# Reading an antibody interface on a DUF768 protein

The target is a DUF768 domain-containing protein from Aquisalinus, possibly just one domain of it. Its site is mostly helical, with a short stretch of loop, and mixes acidic side chains with arginine, histidine and small nonpolar patches.

Target sequence: MSERASNFLADWIGKHVHQVPEGEREQKAEQLTEQCLEDARAQGIHADELNNATQTGLHHYILAELGGIELPPH

Starting antibody Fv: VH: EVQLVESGGGLVQPGGSLRLSCAASGFDIDDYEMHWVRQAPGKGLEWVASINPSEGSTYYADSVKGRFTISADTSKNTAYLQMNSLRAEDTAVYYCARAQEYRPSNALDYWGQGTLVTVSS VL: DIQMTQSPSSLSASVGDRVTITCRASQSIYSFLAWYQQKPGKAPKLLIYSASKLQSGVPSRFSGSRSGTDFTLTISSLQPEDFATYYCQQDYLPEKYTFGQGTKVEIK

Structure prediction before any mutation:
């Protein structure tokens, strides 16, 4: 597992990924995954390295993040 | 004005070694991924290896892993392909190519004219 | 490994024809797909990158498109200089920069 890929991904997700309604998530995940791959490659981080920084692969990781983890209200 | 010139091809026996050179001009290879692509006579293109000289990252096709080594000498603006344990199936024209600078893609926008490697008893 | 299946392997066409060449990836490669033209005895020349973006200096009669894992190169009106072999290449995974088998476009 690449530390630079994990650090890149954590930072990138925080900047670009926000919770969206369920009906929009698959299309948004496709767009964001491609953008994330483009941004990573510009820093010399290839797709295999970035996918391996996740348990699920990049696409499914971003898809889960688009659903968010809502903090329960009290 | 971008130019890539391959050299070092020739006839070699199976099990032998050969080093190819790719001299670049019109750009600094330190800024680009450099690739080797080969084409056996009458066959299609086969990607062989790539290097990012600034990061030192290298990648190889499975067919050449452990036998070929890609390298770069940025002070000479030249990429190299060291080929060891050569086999008959390595017979091909070897092209050097540059990946696009501004792109996340590794599309190969400039190619040399190729150098022929023949591996024959 | 990502397999690139290119079709047809060859075709015959006349000047002025619309020509379509297809490349199918065995898995998603998003838009990381390039098209190249190669004439006999010459090095390949980049035509299309990122599935649909035209390389500088390439005539606008060339275009590329993507639908899922299917990629298409189109020549809207074939010219005499377009008789060549065309290759697709995926550049999604670095250790698997695989080319398609090529499509030879011949004069009818």
């Amino acid at each position: 597992m690449s530390e630079r890929a994990s650090n890149f991904l954590a930072d990138w997700i925080g900047k670009h990924v926000h919770q969206v309604p369920e009906g929009e998530r698959e299309q948004k995940a496709e767009q964001l995954t491609e953008q994330c791959l483009e941004d990573a490659r510009a820093q010399g981080i290839h797709a295999d390295e970035l996918n391996n920084a996740t348990q699920t692969g990049l696409h499914h990781y971003i898809l889960a993040e688009l659903g968010g983890i809502e903090l329960p209200p009290h | 004005e971008v130019q890539l010139v391959e050299s070092g091809g020739g006839l070699v026996q199976p099990g032998g070694s050969l080093r190819l050179s790719c001299a670049a001009s019109g750009f600094d290879i330190d800024d680009y991924e450099m690739h080797w692509v080969r084409q056996a006579p009458g066959k299609g293109l086969e990607w062989v290896a790539s290097i990012n000289p600034s990061e030192g990252s290298t990648y190889y096709a499975d067919s050449v892993k452990g036998r070929f080594t890609i390298s770069a000498d940025t002070s000479k603006n030249t990429a190299y392909l060291q080929m060891n344990s050569l086999r008959a199936e390595d017979t091909a024209v070897y092209y050097c190519a540059r990946a696009q600078e501004y792109r996340p893609s590794n599309a190969l926008d400039y190619w040399g004219q190729g150098t022929l490697v023949t591996v024959s008893s | 490994d990502i397999q690139m299946t290119q079709s047809p392997s060859s075709l015959s066409a006349s000047v002025g024809d619309r020509v379509t060449i297809t490349c199918r990836a065995s898995q998603s490669i998003y838009s990381f797909l390039a098209w190249y033209q190669q004439k006999p005895g010459k090095a390949p020349k980049l035509l299309i990158y990122s599935a649909s973006k035209l390389q500088s200096g390439v005539p606008s009669r060339f275009s590329g498109s993507r639908s899922g894992t299917d990629f298409t190169l189109t020549i809207s009106s074939l010219q005499p200089e377009d008789f060549a072999t065309y290759y697709c290449q995926q550049d999604y995974l670095p250790e698997k920069y695989t080319f398609g088998q090529g499509t030879k476009v011949e004069i009818k």

All structures and binding effects here come from computation, not measurement. Binder residues carry H: or L: for the heavy or light chain, numbered sequentially along each, while target residues have no prefix. Each round starts from, and is compared with, the best design so far.

## The CDR3 loops around R41 and H46

Round 1. H:S105 grazes R41, while L:D91 holds it through a salt bridge and a backbone hydrogen bond. What does H:S105D + L:D91R do?

Prediction: The design ranks worse, and no reliable pose emerges. Arginine facing R41 plausibly turns attraction into repulsion, though neither swap is tested alone.

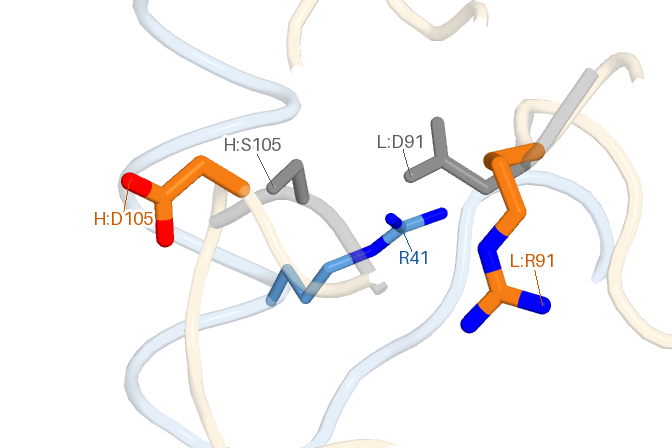
L:D91R and H:S105D near R41, with old side chains gray, new ones orange and target residues blue. Here and below, any dashes link polar atoms that lie close in one sampled model; the text follows the consensus of the predictions, so the two can differ.

Round 2. Neither H:E101 nor H:R103 touches the target steadily. Can H:E101R + H:R103H matter?

Prediction: The effect is positive, and both swaps are kept. The new side chains only brush the target, but H:Y102 now rests on Q43 and G44, and H:Y59 hydrogen-bonds to D48, while L:Y92 loses its bond to N51. The benefit may be indirect, through a shifted pose.

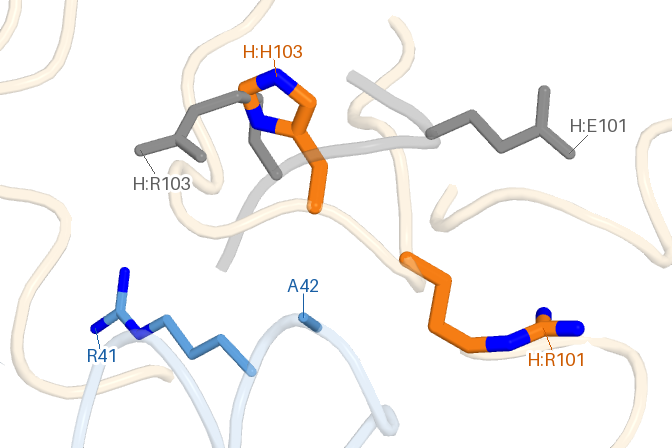
H:R103H and H:E101R near R41 and A42, with the old binder laid onto the new pose.

Round 3. H:P104 lies against E38, and L:P94 against H46 and D48. What follows from H:P104A + L:P94D?

Prediction: The pair is expected to hurt. H:A104 still meets E38, and L:D94 hydrogen-bonds to H46 but sits near the negative D48. H:Y102 leaves Q43 and G44. Repulsion or a looser heavy-chain loop could be responsible.

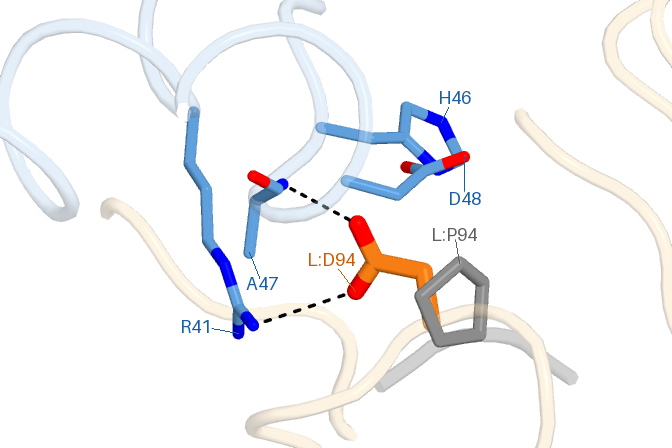
L:P94D among R41, H46, A47 and D48.

Round 4. H:N106 skims R41 and H46, L:S31 hydrogen-bonds to E34, and L:E95 has no steady partner. How does H:N106Q + L:S31G + L:E95T fare?

Prediction: The modelled interaction gets stronger, so all three carry forward. H:Q106 presses on R41 and hydrogen-bonds to H46, L:G31 keeps only the backbone bond to E34, and L:T95 grazes D48, which loses its bond to H:Y59. Glutamine's reach and less negative charge near D48 may both contribute.

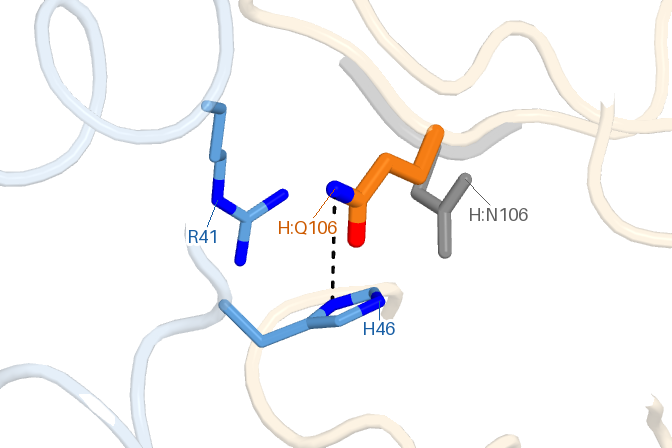
H:N106Q beside R41 and H46.

## The helix face from E30 to Q43

Round 5. H:H103 now shares a backbone-to-backbone hydrogen bond with R41, H:P104 meets E38, and L:F32 covers L37, E38 and R41. What about H:H103G + H:P104D + L:F32M?

Prediction: The effect is strongly negative, with no dependable pose to inspect. Possible causes include a floppier loop, an acid beside E38 and the lost aromatic ring.

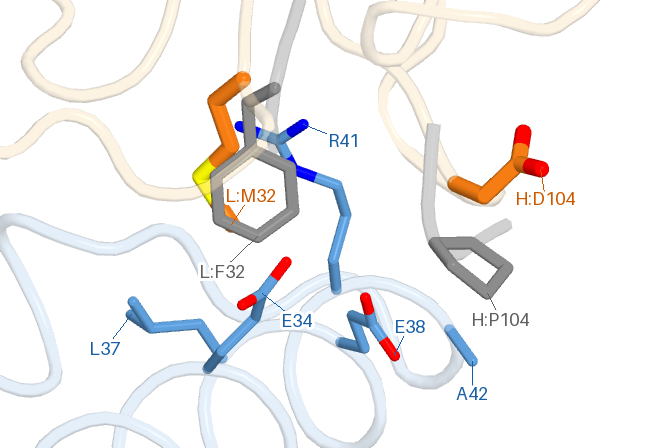
L:F32M and H:P104D with E34, L37, E38, R41 and A42.

Round 6. H:Y102 rests on Q43 and G44, and L:Y30 lies along E30, T33, E34 and L37. Where does H:Y102R + L:Y30F lead?

Prediction: It ranks worse. L:F30 keeps the same neighbors, whereas H:R102 trades the ring's packing for a hydrogen bond to the Q43 backbone, making it the likelier cause.

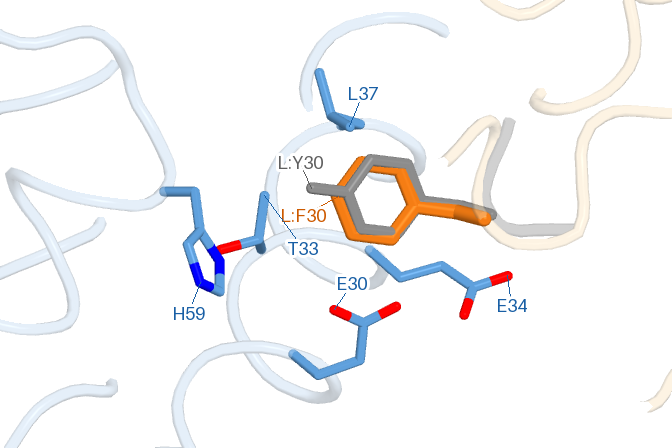
L:Y30F against E30, T33, E34 and L37.

Round 7. H:R101 makes only glancing contact with R41 and G44. Does H:R101S change anything?

Prediction: The swap is harmless, ranking about the same, and H:R101 stays. Serine brushes the same residues, and L:F32 gains contact with E34. Arginine itself seems unnecessary here.

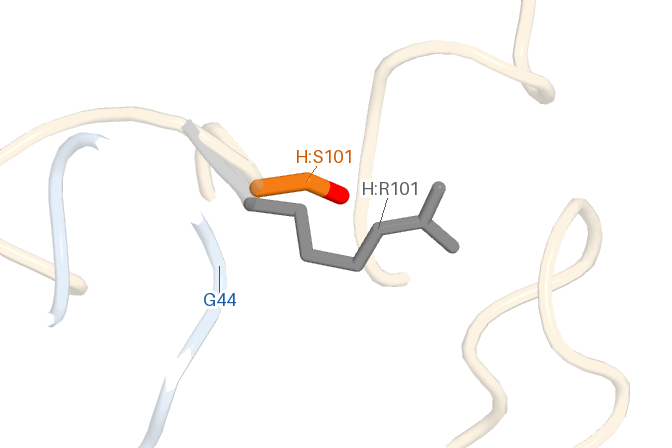
H:R101S near G44.

Round 8. With the H:Y102 ring on Q43 and G44, what does H:Y102R do alone?

Prediction: The modelled interaction gets weaker. This time arginine merely skims R41 and A42. A flat ring apparently suits the end of this helix better, and its loss could explain round 6 without implicating L:Y30F.

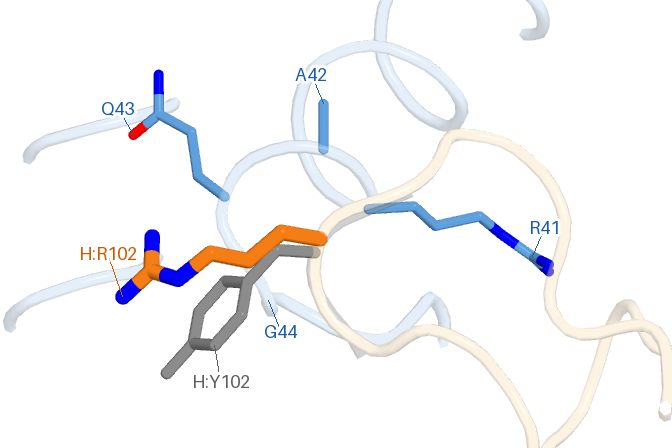
H:Y102R beside R41, A42, Q43 and G44.

Round 9. L:F32 spans L37, E38 and R41. How does the smaller, still nonpolar side chain of L:F32L compare?

Prediction: It is expected to hurt. Leucine reaches L37 and R41 but loses E38, suggesting that the breadth of the ring matters.

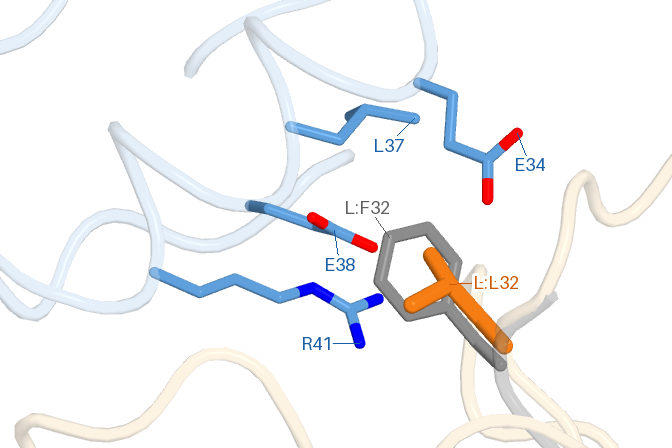
L:F32L facing E34, L37, E38 and R41.

Round 10. H:S105 currently has no lasting contact with the target. What happens with H:S105F?

Prediction: The swap is helpful and gives a new best design so far. Phenylalanine only grazes E38 and R41, but H:P104 gains contact with A42 and L:F32 with E34. Hydrogen bonds from H:Q106 to H46 and from L:Y92 to R41 disappear. The bulk may reseat the loop, though the contacts do not clearly explain the gain.

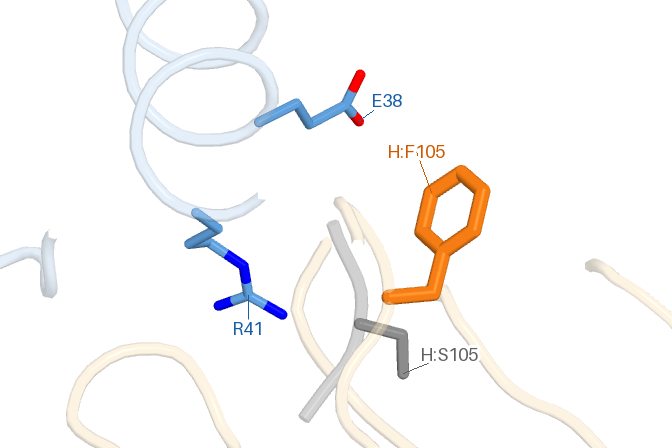
H:S105F near E38 and R41.

## R41 and the surfaces on either side

Round 11. H:Q106 leans on R41. What if H:Q106N restores the starting residue?

Prediction: The effect is negative. Asparagine still touches R41, but H:P104 loses its backbone hydrogen bond to that arginine, and L:F32 slips off E34. Glutamine's extra methylene may help position its neighbors.

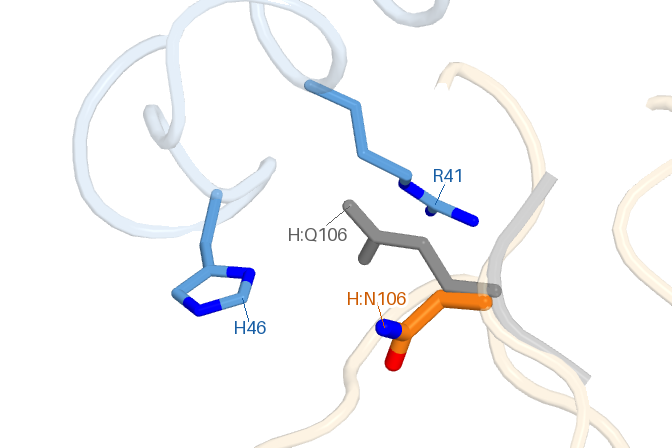
H:Q106N beside R41 and H46.

Round 12. H:H103 and H:P104 form backbone hydrogen bonds with R41, the proline also meets E38 and A42, and L:P94 sits on H46. What comes of H:H103E + H:P104G + L:P94D?

Prediction: The design ranks far worse. L:D94 hydrogen-bonds to H46, but both heavy-chain positions lose their bonds to R41, and H:Y102 leaves Q43 and G44. Flexible glycine and an acid near E38 probably unsettle the loop.

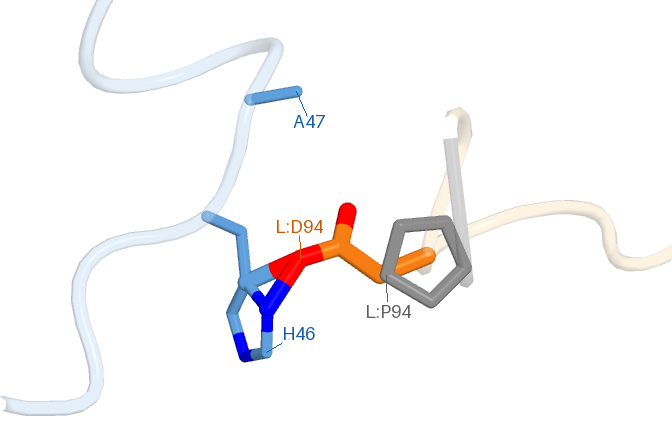
L:P94D next to H46 and A47.

Round 13. L:D91 pairs with the charge of R41, and L:P94 touches H46. How does L:D91Q + L:P94Y turn out?

Prediction: The modelled interaction gets much weaker. L:Q91 retains the backbone bond to R41 but cannot form the salt bridge. L:Y94 stays on H46 and adds a backbone hydrogen bond with D48. Together with round 1, this points to the lost negative charge, without isolating it.

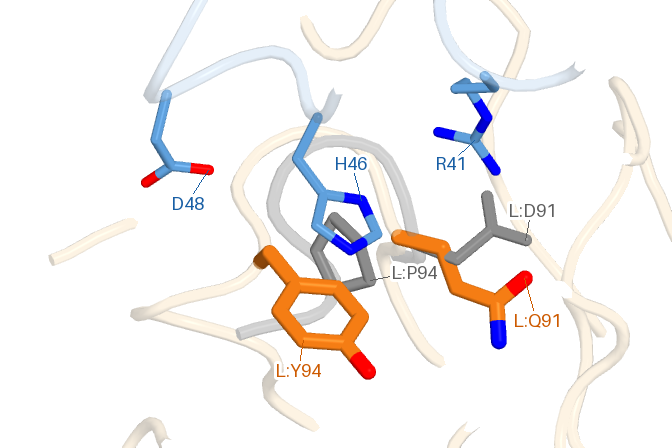
L:P94Y and L:D91Q with R41, H46 and D48.

Round 14. Backbone hydrogen bonds link H:H103 to R41 and L:G31 to E34, while L:Y92 lies on L37 and A47 and hydrogen-bonds to N51. What is the effect of H:H103Y + L:G31T + L:Y92W?

Prediction: The combination is very harmful and yields no trustworthy pose. Every side chain grows, so crowding is plausible, but its source cannot be located.

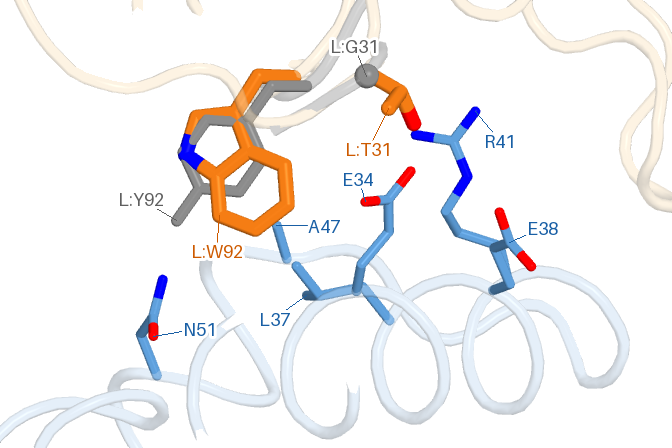
L:Y92W and L:G31T near E34, L37, A47 and N51, with the variant laid onto the earlier design's pose.

Round 15. H:P104 contacts E38, R41 and A42, and L:Y92 reaches L37, A47 and N51. What do the branched side chains of H:P104I + L:Y92V bring?

Prediction: They are expected to hurt badly. H:I104 keeps E38 and the R41 backbone bond but loses A42. L:V92 hardly reaches R41 and A47 and gives up L37 and N51, so valine is probably too short.

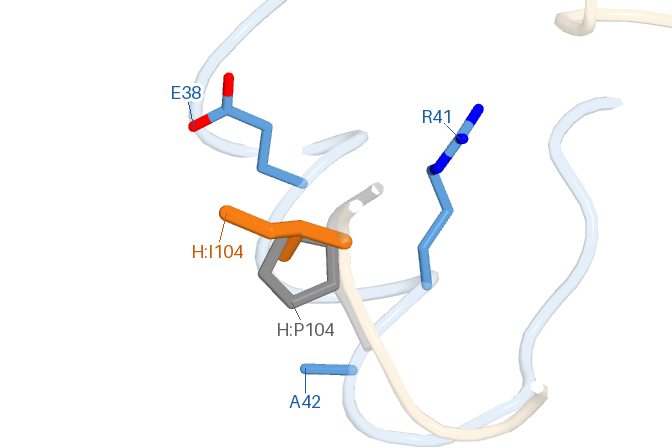
H:P104I against E38, R41 and A42.

## The span from E34 to D48

Round 16. L:F32 covers E34, L37, E38 and R41, L:L93 brushes A47 and D48, and L:P94 rests on H46. Where does L:F32W + L:L93I + L:P94A land?

Prediction: It ranks worse. Tryptophan keeps the same partners and isoleucine settles against D48, but alanine scarcely meets H46. That loss or tryptophan's bulk may be the cost.

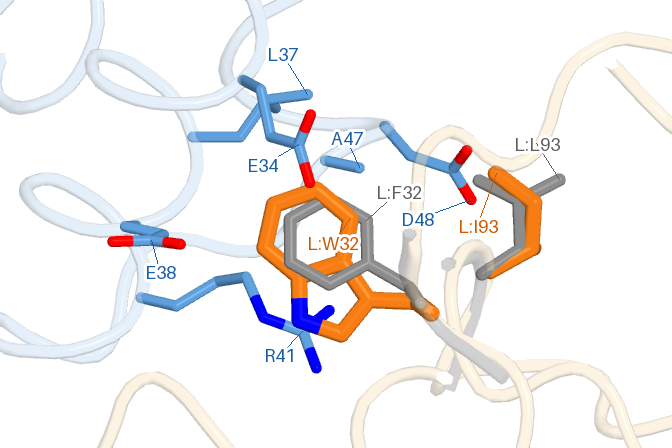
L:F32W and L:L93I with E34, L37, E38, R41, A47 and D48.

Round 17. L:G31 has a backbone hydrogen bond with E34, and L:P94 lies against H46. What should we expect from L:G31S + L:P94D?

Prediction: The pair is expected to help, and both swaps are adopted. L:S31 hydrogen-bonds to E34, and L:D94 both touches and hydrogen-bonds to H46. That histidine gains packing from H:Y59 while losing its bond to H:E33. Either new polar contact could explain the benefit, and the setbacks in rounds 3 and 12 may owe more to their heavy-chain swaps than to L:P94D.

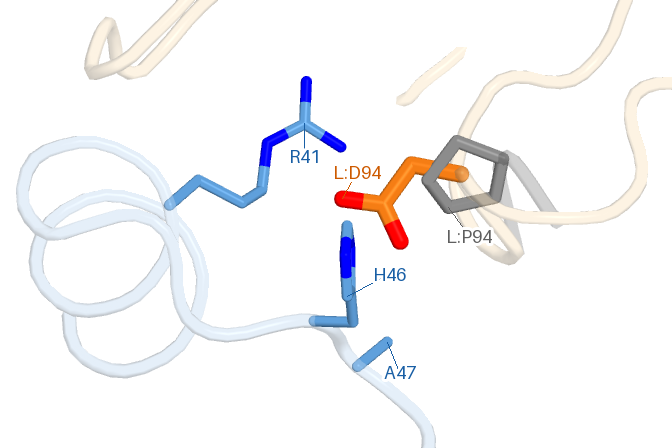
L:P94D beside R41, H46 and A47.

Round 18. H:P104 sits on E38 and A42 with a backbone bond to R41, which H:Q106 also touches. What does H:P104A + H:Q106D do?

Prediction: The effect is strongly negative. H:A104 retains only E38, and H:D106 touches R41 without forming a salt bridge. Losing proline's rigidity, glutamine's length or both may be the reason.

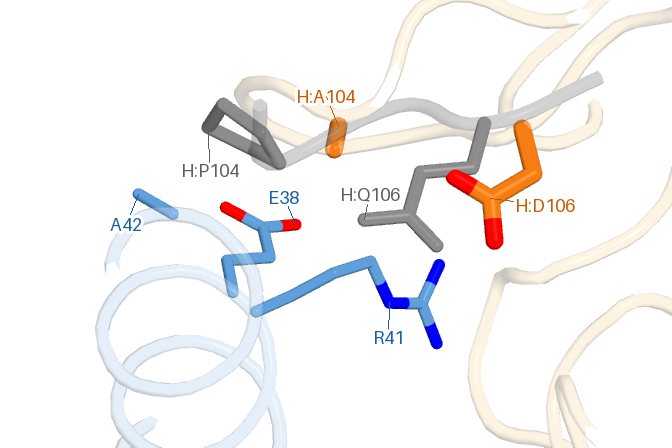
H:P104A and H:Q106D near E38, R41 and A42.

## The whole interface

The best design overall comes from round 17. It carries H:E101R + H:R103H + H:S105F + H:N106Q + L:P94D + L:E95T, with L:S31 restored. It ranks far better than the start, and its interface is predicted with confidence.

Final design: VH: EVQLVESGGGLVQPGGSLRLSCAASGFDIDDYEMHWVRQAPGKGLEWVASINPSEGSTYYADSVKGRFTISADTSKNTAYLQMNSLRAEDTAVYYCARAQRYHPFQALDYWGQGTLVTVSS VL: DIQMTQSPSSLSASVGDRVTITCRASQSIYSFLAWYQQKPGKAPKLLIYSASKLQSGVPSRFSGSRSGTDFTLTISSLQPEDFATYYCQQDYLDTKYTFGQGTKVEIK

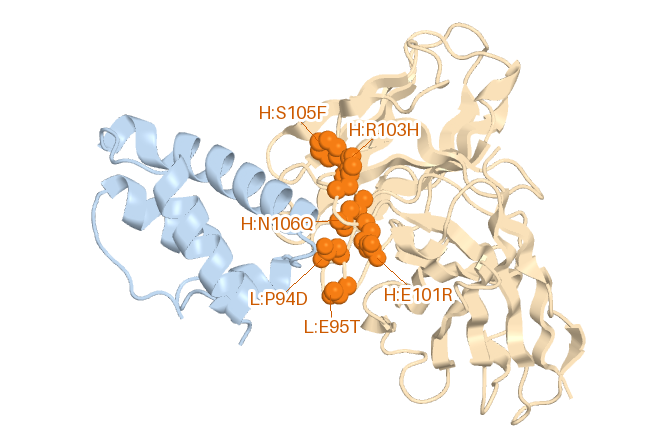
The final complex, with the target pale blue, the binder pale orange and side chains that differ from the start as orange spheres.

What does this target want from a binder? The predictions favor surrounding R41 with an acid at L:91, proline at H:104 and glutamine at H:106. They also favor aromatic rings spread over the helices: L:Y30 and L:F32 around L37, L:Y92 reaching A47 and N51, and H:Y102 over Q43 and G44. Phenylalanine at H:105 is expected to help despite little direct contact. Polar partners complete the modelled interface, with L:S31 at E34, L:R66 at E30 and E34, and L:D94 and H:Y59 at H46.

Single swaps argue against arginine at H:102, leucine at L:32 and asparagine at H:106, while H:101 tolerates serine. The predictions also disfavor replacing L:D91, L:Y92, H:H103 or H:P104, although that evidence comes only from combined swaps.